# Fitting a minibinder to a DUF3489 domain

A lone tryptophan sits in a loop at the edge of the binding site on the target, a DUF3489 domain-containing protein from Sphingomonadales. Beside it runs a helix bearing a histidine, a phenylalanine and a pair of lysines. All structures and binding effects described here were inferred by computation, and none was observed experimentally.

Target sequence: MTDTTTVEAVPKEKRQTKASKVEALLARNAGATLEQMCEATGWQAHTCRAFMSGLRKKGREIVRETGKAGQSNYRFGAVKAATKAS

Starting 73-residue minibinder: SRKEKIEKLKKKITKKAIDILKKKGKLTTTTTTTATKSAEKAAEQYIEANDEEGSEEIVIEIAVGIADDILNS

Structure prediction before any mutation:
């Protein structure tokens, strides 16, 4: 019985912050609605909006699109490849 | 210094949210208390997520959202 409790030492989940959850949702082609981001993090809607605004300030483009139900859908734009030329 | 970042952000958000409520004529003891609690929670959430202070734009976004939520309640 060797270190059975240490086998789950795949601790990268410790580094999965609520920020990284939102970033992962935004990185998907489908993106995420504000409601989905709130559910994933436990954040209030205004916190999720503010977080996205902060990402924009850091140079991440976030595209907002109106979904089929009239809800806003958010995802990352192609910022890294699109504008390296000025 | 996470606690310091949270406190700084909370103060900024609270001040801005209170200012918005005051300008709309909705500043009361109840709305002030609600805004302060929401600002504290939002600051904790933001710093937990980023471990960095938000910019002024972040403060405004959060404060507007808090005030709007209070005004629509």

Each round mutated the parent, meaning the best design up to that point. Residues belong to the binder unless assigned to the target.

## The second and third helices

Round 1 changed alanine 42 to glutamate, a predicted downgrade to binding. Ala42, on the second helix, had grazed target Gln44, His46 and Thr47, and the variant could not be placed reliably. This close approach may have left little room for a larger, charged side chain.

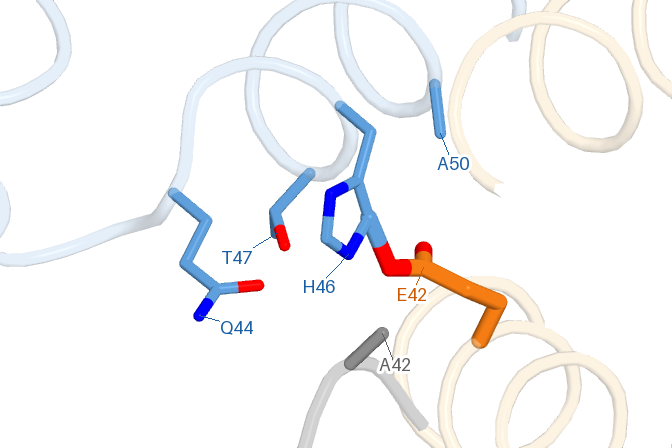
Alanine 42 to glutamate near target Gln44, His46 and Thr47, with the old side chain gray, the new one orange and target residues blue. Dashes in these pictures mark polar contacts in a single prediction; a bond that most other predictions lack is treated as absent in the text.

For the round 2 variant, combining tyrosine 46 to glutamate, glutamate 48 to glutamine, glutamate 52 to aspartate and glycine 65 to isoleucine, predicted affinity declined. Tyr46 had rested against target Phe51 and Glu52 had paired with target Lys58, while Glu48 and Gly65 made only marginal contact. No dependable pose emerged, but lost aromatic packing or crowding near target His46 may have contributed.

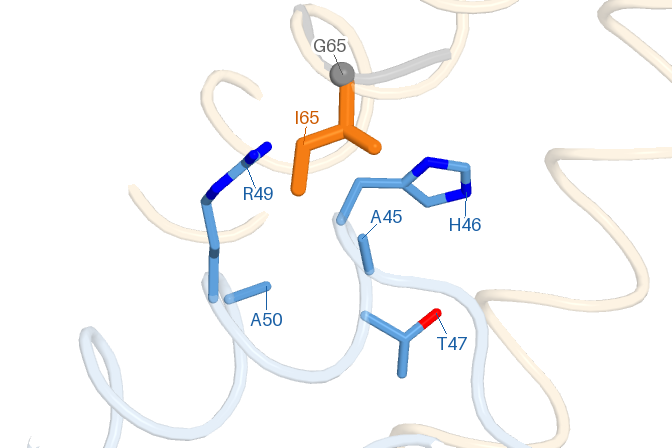
Glycine 65 to isoleucine, overlaid on the parent's pose near target His46 and Arg49.

Following glutamine 45 to serine, asparagine 50 to tyrosine and glutamate 57 to lysine in round 3, modelled binding was reduced. In the parent, Gln45 hydrogen-bonded to target Thr47, Asn50 did so to target Lys58, and Glu57 formed a salt bridge with target Lys57. The new geometry was uncertain, although the charge reversal plausibly turned attraction into repulsion.

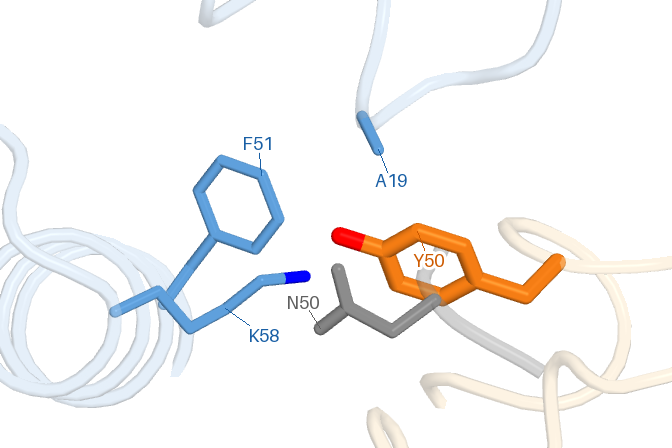
Asparagine 50 to tyrosine beside target Ala19, Phe51 and Lys58.

Introducing glutamate 52 to aspartate, isoleucine 58 to glutamate and isoleucine 62 to valine in round 4 lowered predicted binding. The isoleucines, both on the third helix, had covered target Ala50, Ser53 and Gly54. Such small residues offer a shallow surface that a charged or shorter side chain might cover poorly, though the variant gave no trustworthy complex to inspect.

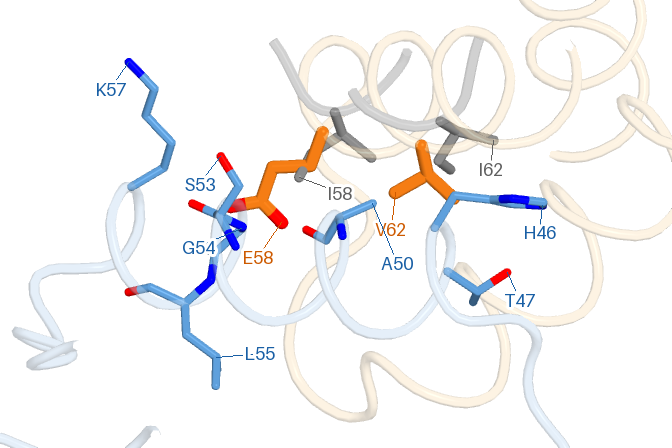
Isoleucine 58 to glutamate and isoleucine 62 to valine, overlaid on the parent's pose near target Ala50, Ser53 and Gly54.

In round 5, glutamine 45 to serine, isoleucine 58 to leucine and isoleucine 66 to tyrosine reduced computed binding. Gln45 had lain against target Trp43 and Thr47, Ile58 against target Ser53 and Gly54, and Ile66 against target His46. The new contacts were unresolved; serine was perhaps too short to reach the tryptophan.

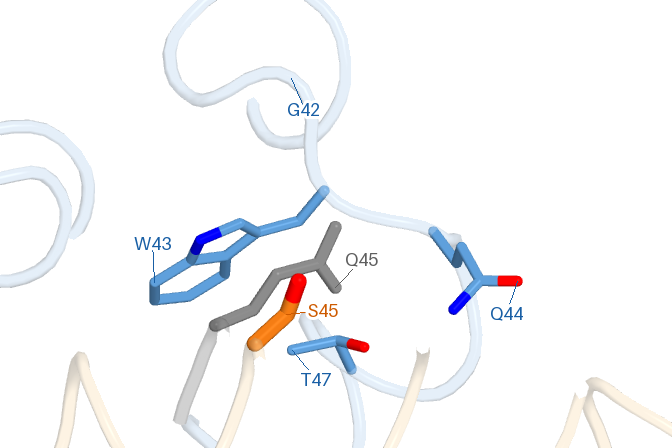
Glutamine 45 to serine, overlaid on the parent's pose beside target Trp43 and Thr47.

Round 6 changed isoleucine 58 to leucine, glutamate 61 to isoleucine and isoleucine 62 to lysine, and a predicted impairment followed. Ile58 and Glu61 had met target Ser53, while Ile62 covered target Ala50. Burying lysine against that alanine could be costly, but the pose was unreliable and no single mutation could be blamed.

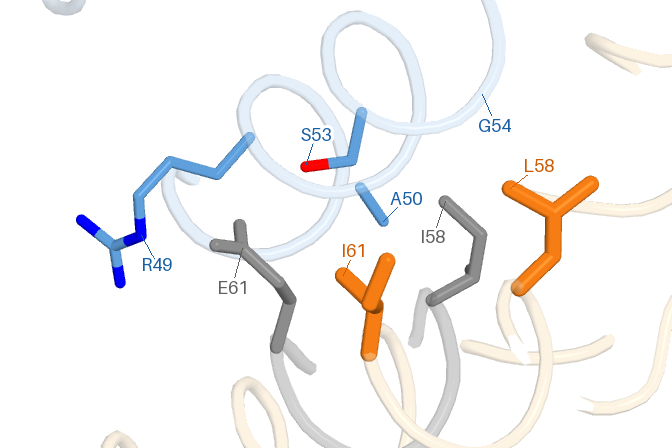
Isoleucine 58 to leucine and glutamate 61 to isoleucine near target Arg49, Ala50 and Ser53.

Round 7, with lysine 41 to threonine, alanine 42 to methionine, glutamate 52 to phenylalanine and isoleucine 66 to methionine, amounted to a modelled downgrade. Lys41 had contacted target Gln44, and Ile66 target His46. With no clear placement, bulk at position 42 and loss of the Glu52 bridge to target Lys58 remained only candidate explanations.

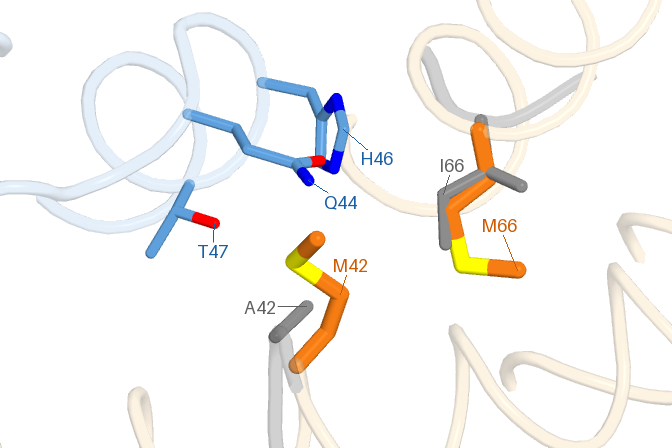
Alanine 42 to methionine and isoleucine 66 to methionine near target Gln44, His46 and Thr47.

## The first helix and the tryptophan loop

For the isoleucine 18 to glutamate variant of round 8, predicted affinity held roughly steady. Neither residue at this first-helix position made lasting contact with the target. Elsewhere, Gln45 gained hydrogen bonds to the backbone of target Gly42 and Gln44, while Asn50 lost its bond to target Lys58. The starting design remained the parent.

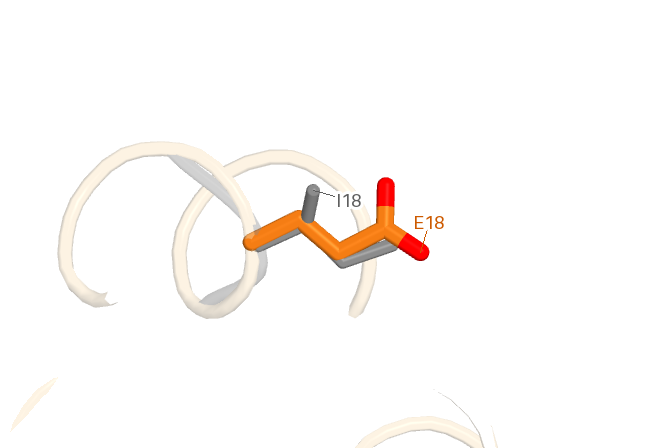
Isoleucine 18 to glutamate, with the parent overlaid on the new pose and no target residue near enough to draw.

Following glutamine 45 to phenylalanine, tyrosine 46 to methionine, asparagine 50 to serine and glutamate 57 to tryptophan in round 9, computed binding was reduced. These mutations replaced the polar partners of target Thr47 and Lys57, along with side chains lying against target Phe51. No convincing complex formed in the model, suggesting that the new aromatic rings did not compensate.

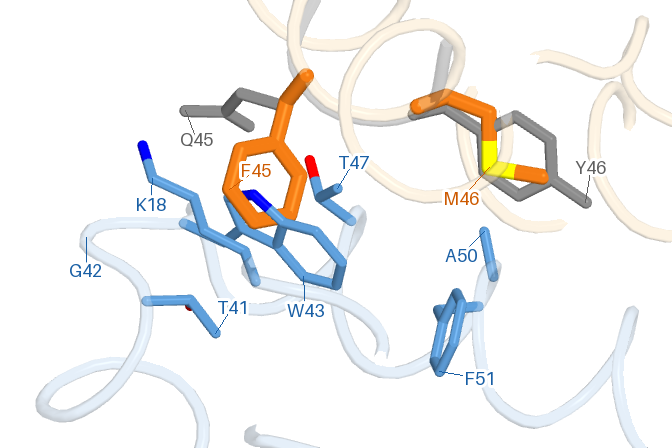
Glutamine 45 to phenylalanine and tyrosine 46 to methionine, overlaid on the parent's pose near target Trp43, Thr47 and Phe51.

Introducing glutamine 45 to glutamate, glutamate 61 to isoleucine and aspartate 69 to glutamate in round 10 raised predicted binding. Glu45 preserved the packing against target Trp43 and the hydrogen bond to target Thr47. Ile61 lay against target Arg49 and Ala50, whereas Glu61 had met target Ser53. Glu69 hydrogen-bonded to target His46, which the shorter aspartate had not steadily reached. Added nonpolar coverage and longer reach may both have helped, and all three mutations passed into the new parent.

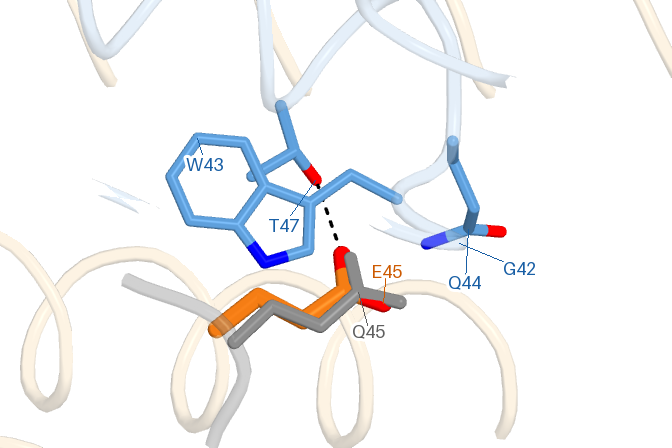
Glutamine 45 to glutamate beside target Trp43, Gln44 and Thr47.

## The two ends of the target helix

In round 11, alanine 42 to asparagine, glutamate 57 to aspartate and glutamate 69 to arginine sharply reduced modelled binding. Glu57 and Glu69 had held target Lys57 and His46, at opposite ends of the helix. Shortening one acid and reversing the other's charge may have loosened both ends, although the resulting arrangement was uncertain.

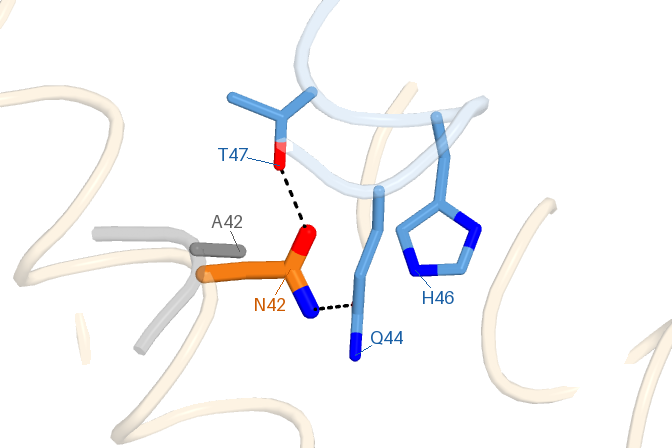
Alanine 42 to asparagine near target Gln44, His46 and Thr47.

Round 12 changed glutamate 45 to lysine, asparagine 50 to tyrosine, serine 55 to lysine and glutamate 57 to serine. What followed was a large predicted impairment. The acids that had engaged target Thr47 and Lys57 were gone, and no reliable pose remained. Added positive charge probably suited this basic surface poorly, particularly at position 55, next to target Lys57.

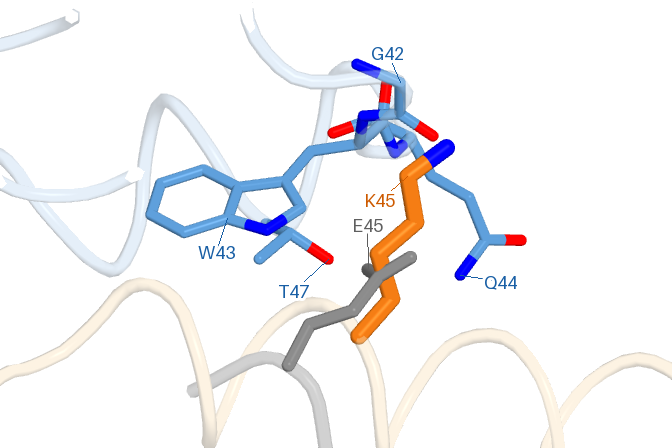
Glutamate 45 to lysine, overlaid on the parent's pose beside target Trp43 and Thr47.

Serine 38 to leucine, in round 13, was essentially neutral for predicted binding. Ser38 had brushed target Gln44, and Leu38 made a backbone hydrogen bond with it. The larger side chain found no evident packing partner, and it was not carried forward.

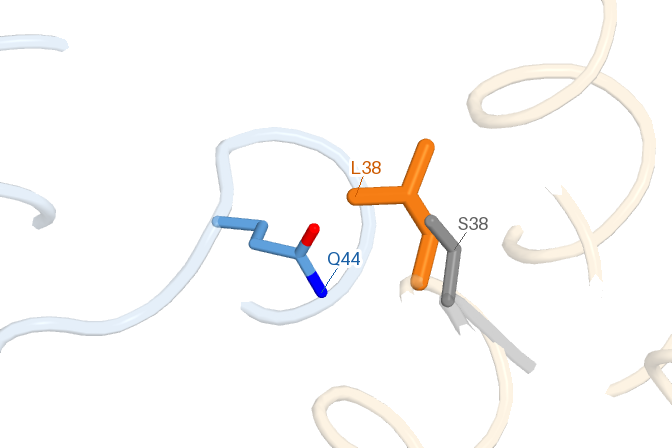
Serine 38 to leucine beside target Gln44.

For the round 14 variant, with alanine 42 to asparagine, glutamate 45 to threonine, serine 55 to tyrosine and glutamate 69 to serine, computed affinity declined. Asn42 gained hydrogen bonds to target His46 and Thr47, and Tyr55 leaned on target Lys57. However, position 45 lost its hydrogen bond to target Thr47, position 69 released target His46, and Lys41 left target Gln44. The gains apparently failed to offset the losses.

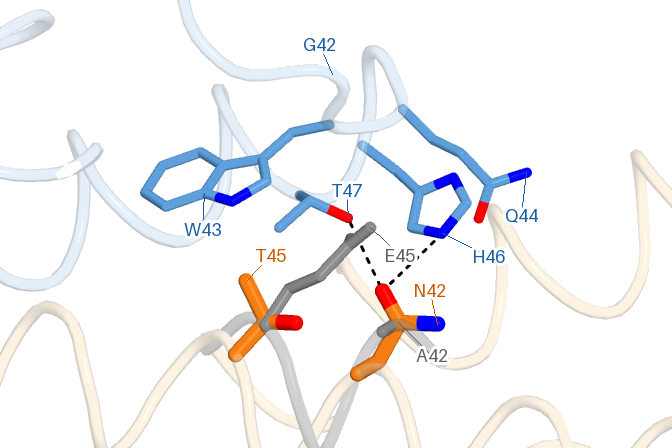
Glutamate 45 to threonine and alanine 42 to asparagine near target Trp43, His46 and Thr47.

Following glutamate 45 to valine, isoleucine 58 to valine, isoleucine 62 to alanine and glycine 65 to isoleucine in round 15, predicted binding was greatly reduced. Valine could not reproduce the Glu45 hydrogen bond to target Thr47, and smaller residues at 58 and 62 presumably uncovered target Ala50. The variant's placement was too doubtful to confirm this.

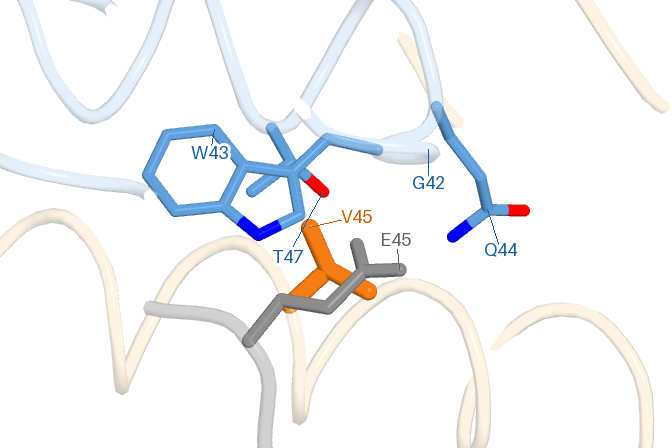
Glutamate 45 to valine, overlaid on the parent's pose beside target Trp43 and Thr47.

## The binder loop and the histidine edge

Introducing asparagine 50 to isoleucine, aspartate 51 to glycine, serine 55 to aspartate and isoleucine 62 to leucine in round 16 greatly raised modelled binding. Ile50 kept contact with target Phe51, extended to target Gly54 and made a backbone hydrogen bond with target Lys58. Asp55 turned a glancing contact with target Lys57 into a salt bridge, and Ile58 gained packing against target Ser53 and Lys57. Leu62 still covered target His46 and Ala50, while Gly51 made no stable contact but may have eased the loop's turn. The four mutations, whose effects could not be separated, entered the parent together.

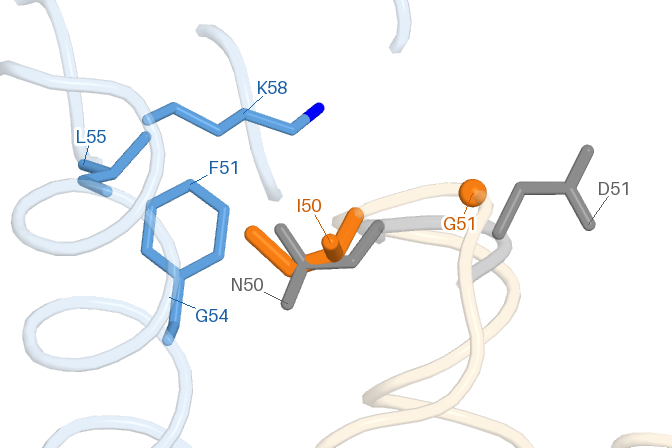
Asparagine 50 to isoleucine and aspartate 51 to glycine near target Phe51, Gly54 and Lys58.

In round 17, glutamate 69 to tyrosine boosted predicted binding and was retained. The hydrogen bond to target His46 disappeared, and Tyr69 only skimmed target Gln44, so the contacts did not explain the gain.

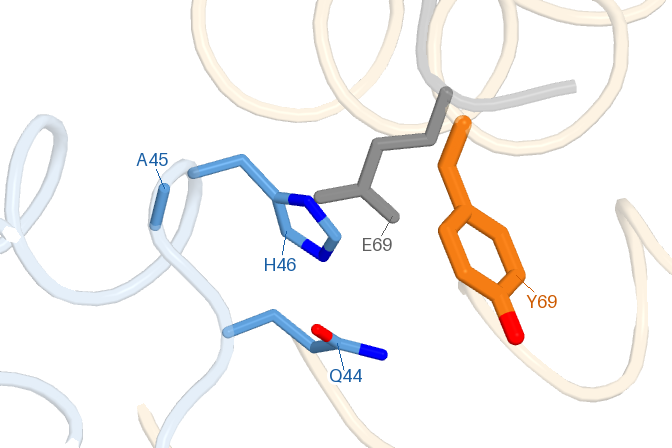
Glutamate 69 to tyrosine near target Gln44, Ala45 and His46.

## The assembled interface

The round 17 variant was the best design overall, with a confidently modelled interface and far better predicted binding than the start. It carried Glu45 and Ile61 from round 10, Ile50, Gly51, Asp55 and Leu62 from round 16, and Tyr69.

Final sequence: SRKEKIEKLKKKITKKAIDILKKKGKLTTTTTTTATKSAEKAAEEYIEAIGEEGDEEIVIILAVGIADYILNS

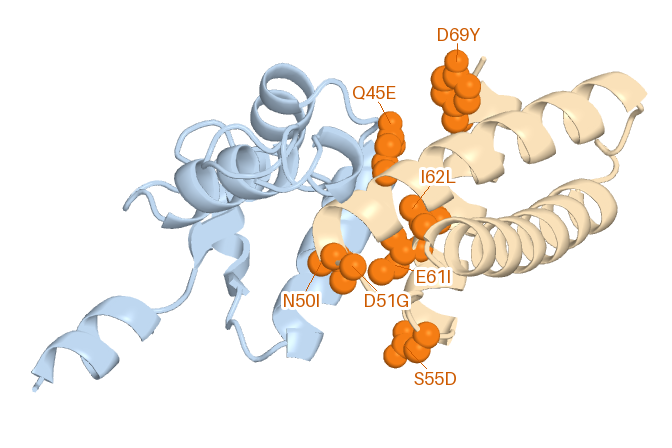
The final complex, with the target pale blue, the binder pale orange and side chains that differ from the start as orange spheres.

The predictions favored a nonpolar centre flanked by acids. On the second helix, Tyr46, Ala49 and Ile50 together covered target Trp43, Ala50, Phe51 and Gly54. On the third, the aliphatic Ile58, Ile61 and Leu62 surrounded target Ala50, with Ile66 against target His46. At one flank, Glu45 was long enough to lie along target Trp43 while hydrogen-bonding to target Thr47; at the other, Asp55 and Glu57 paired with target Lys57. Tyrosine was favored at 69, for unclear reasons.

The predictions disfavored glutamate in place of the small Ala42. Less certainly, since these mutations came only in combinations, they argued against positive charge at 45, 55, 57, 62 or 69, shorter side chains at 45, 57, 58 or 62, and bulk in place of Gly65.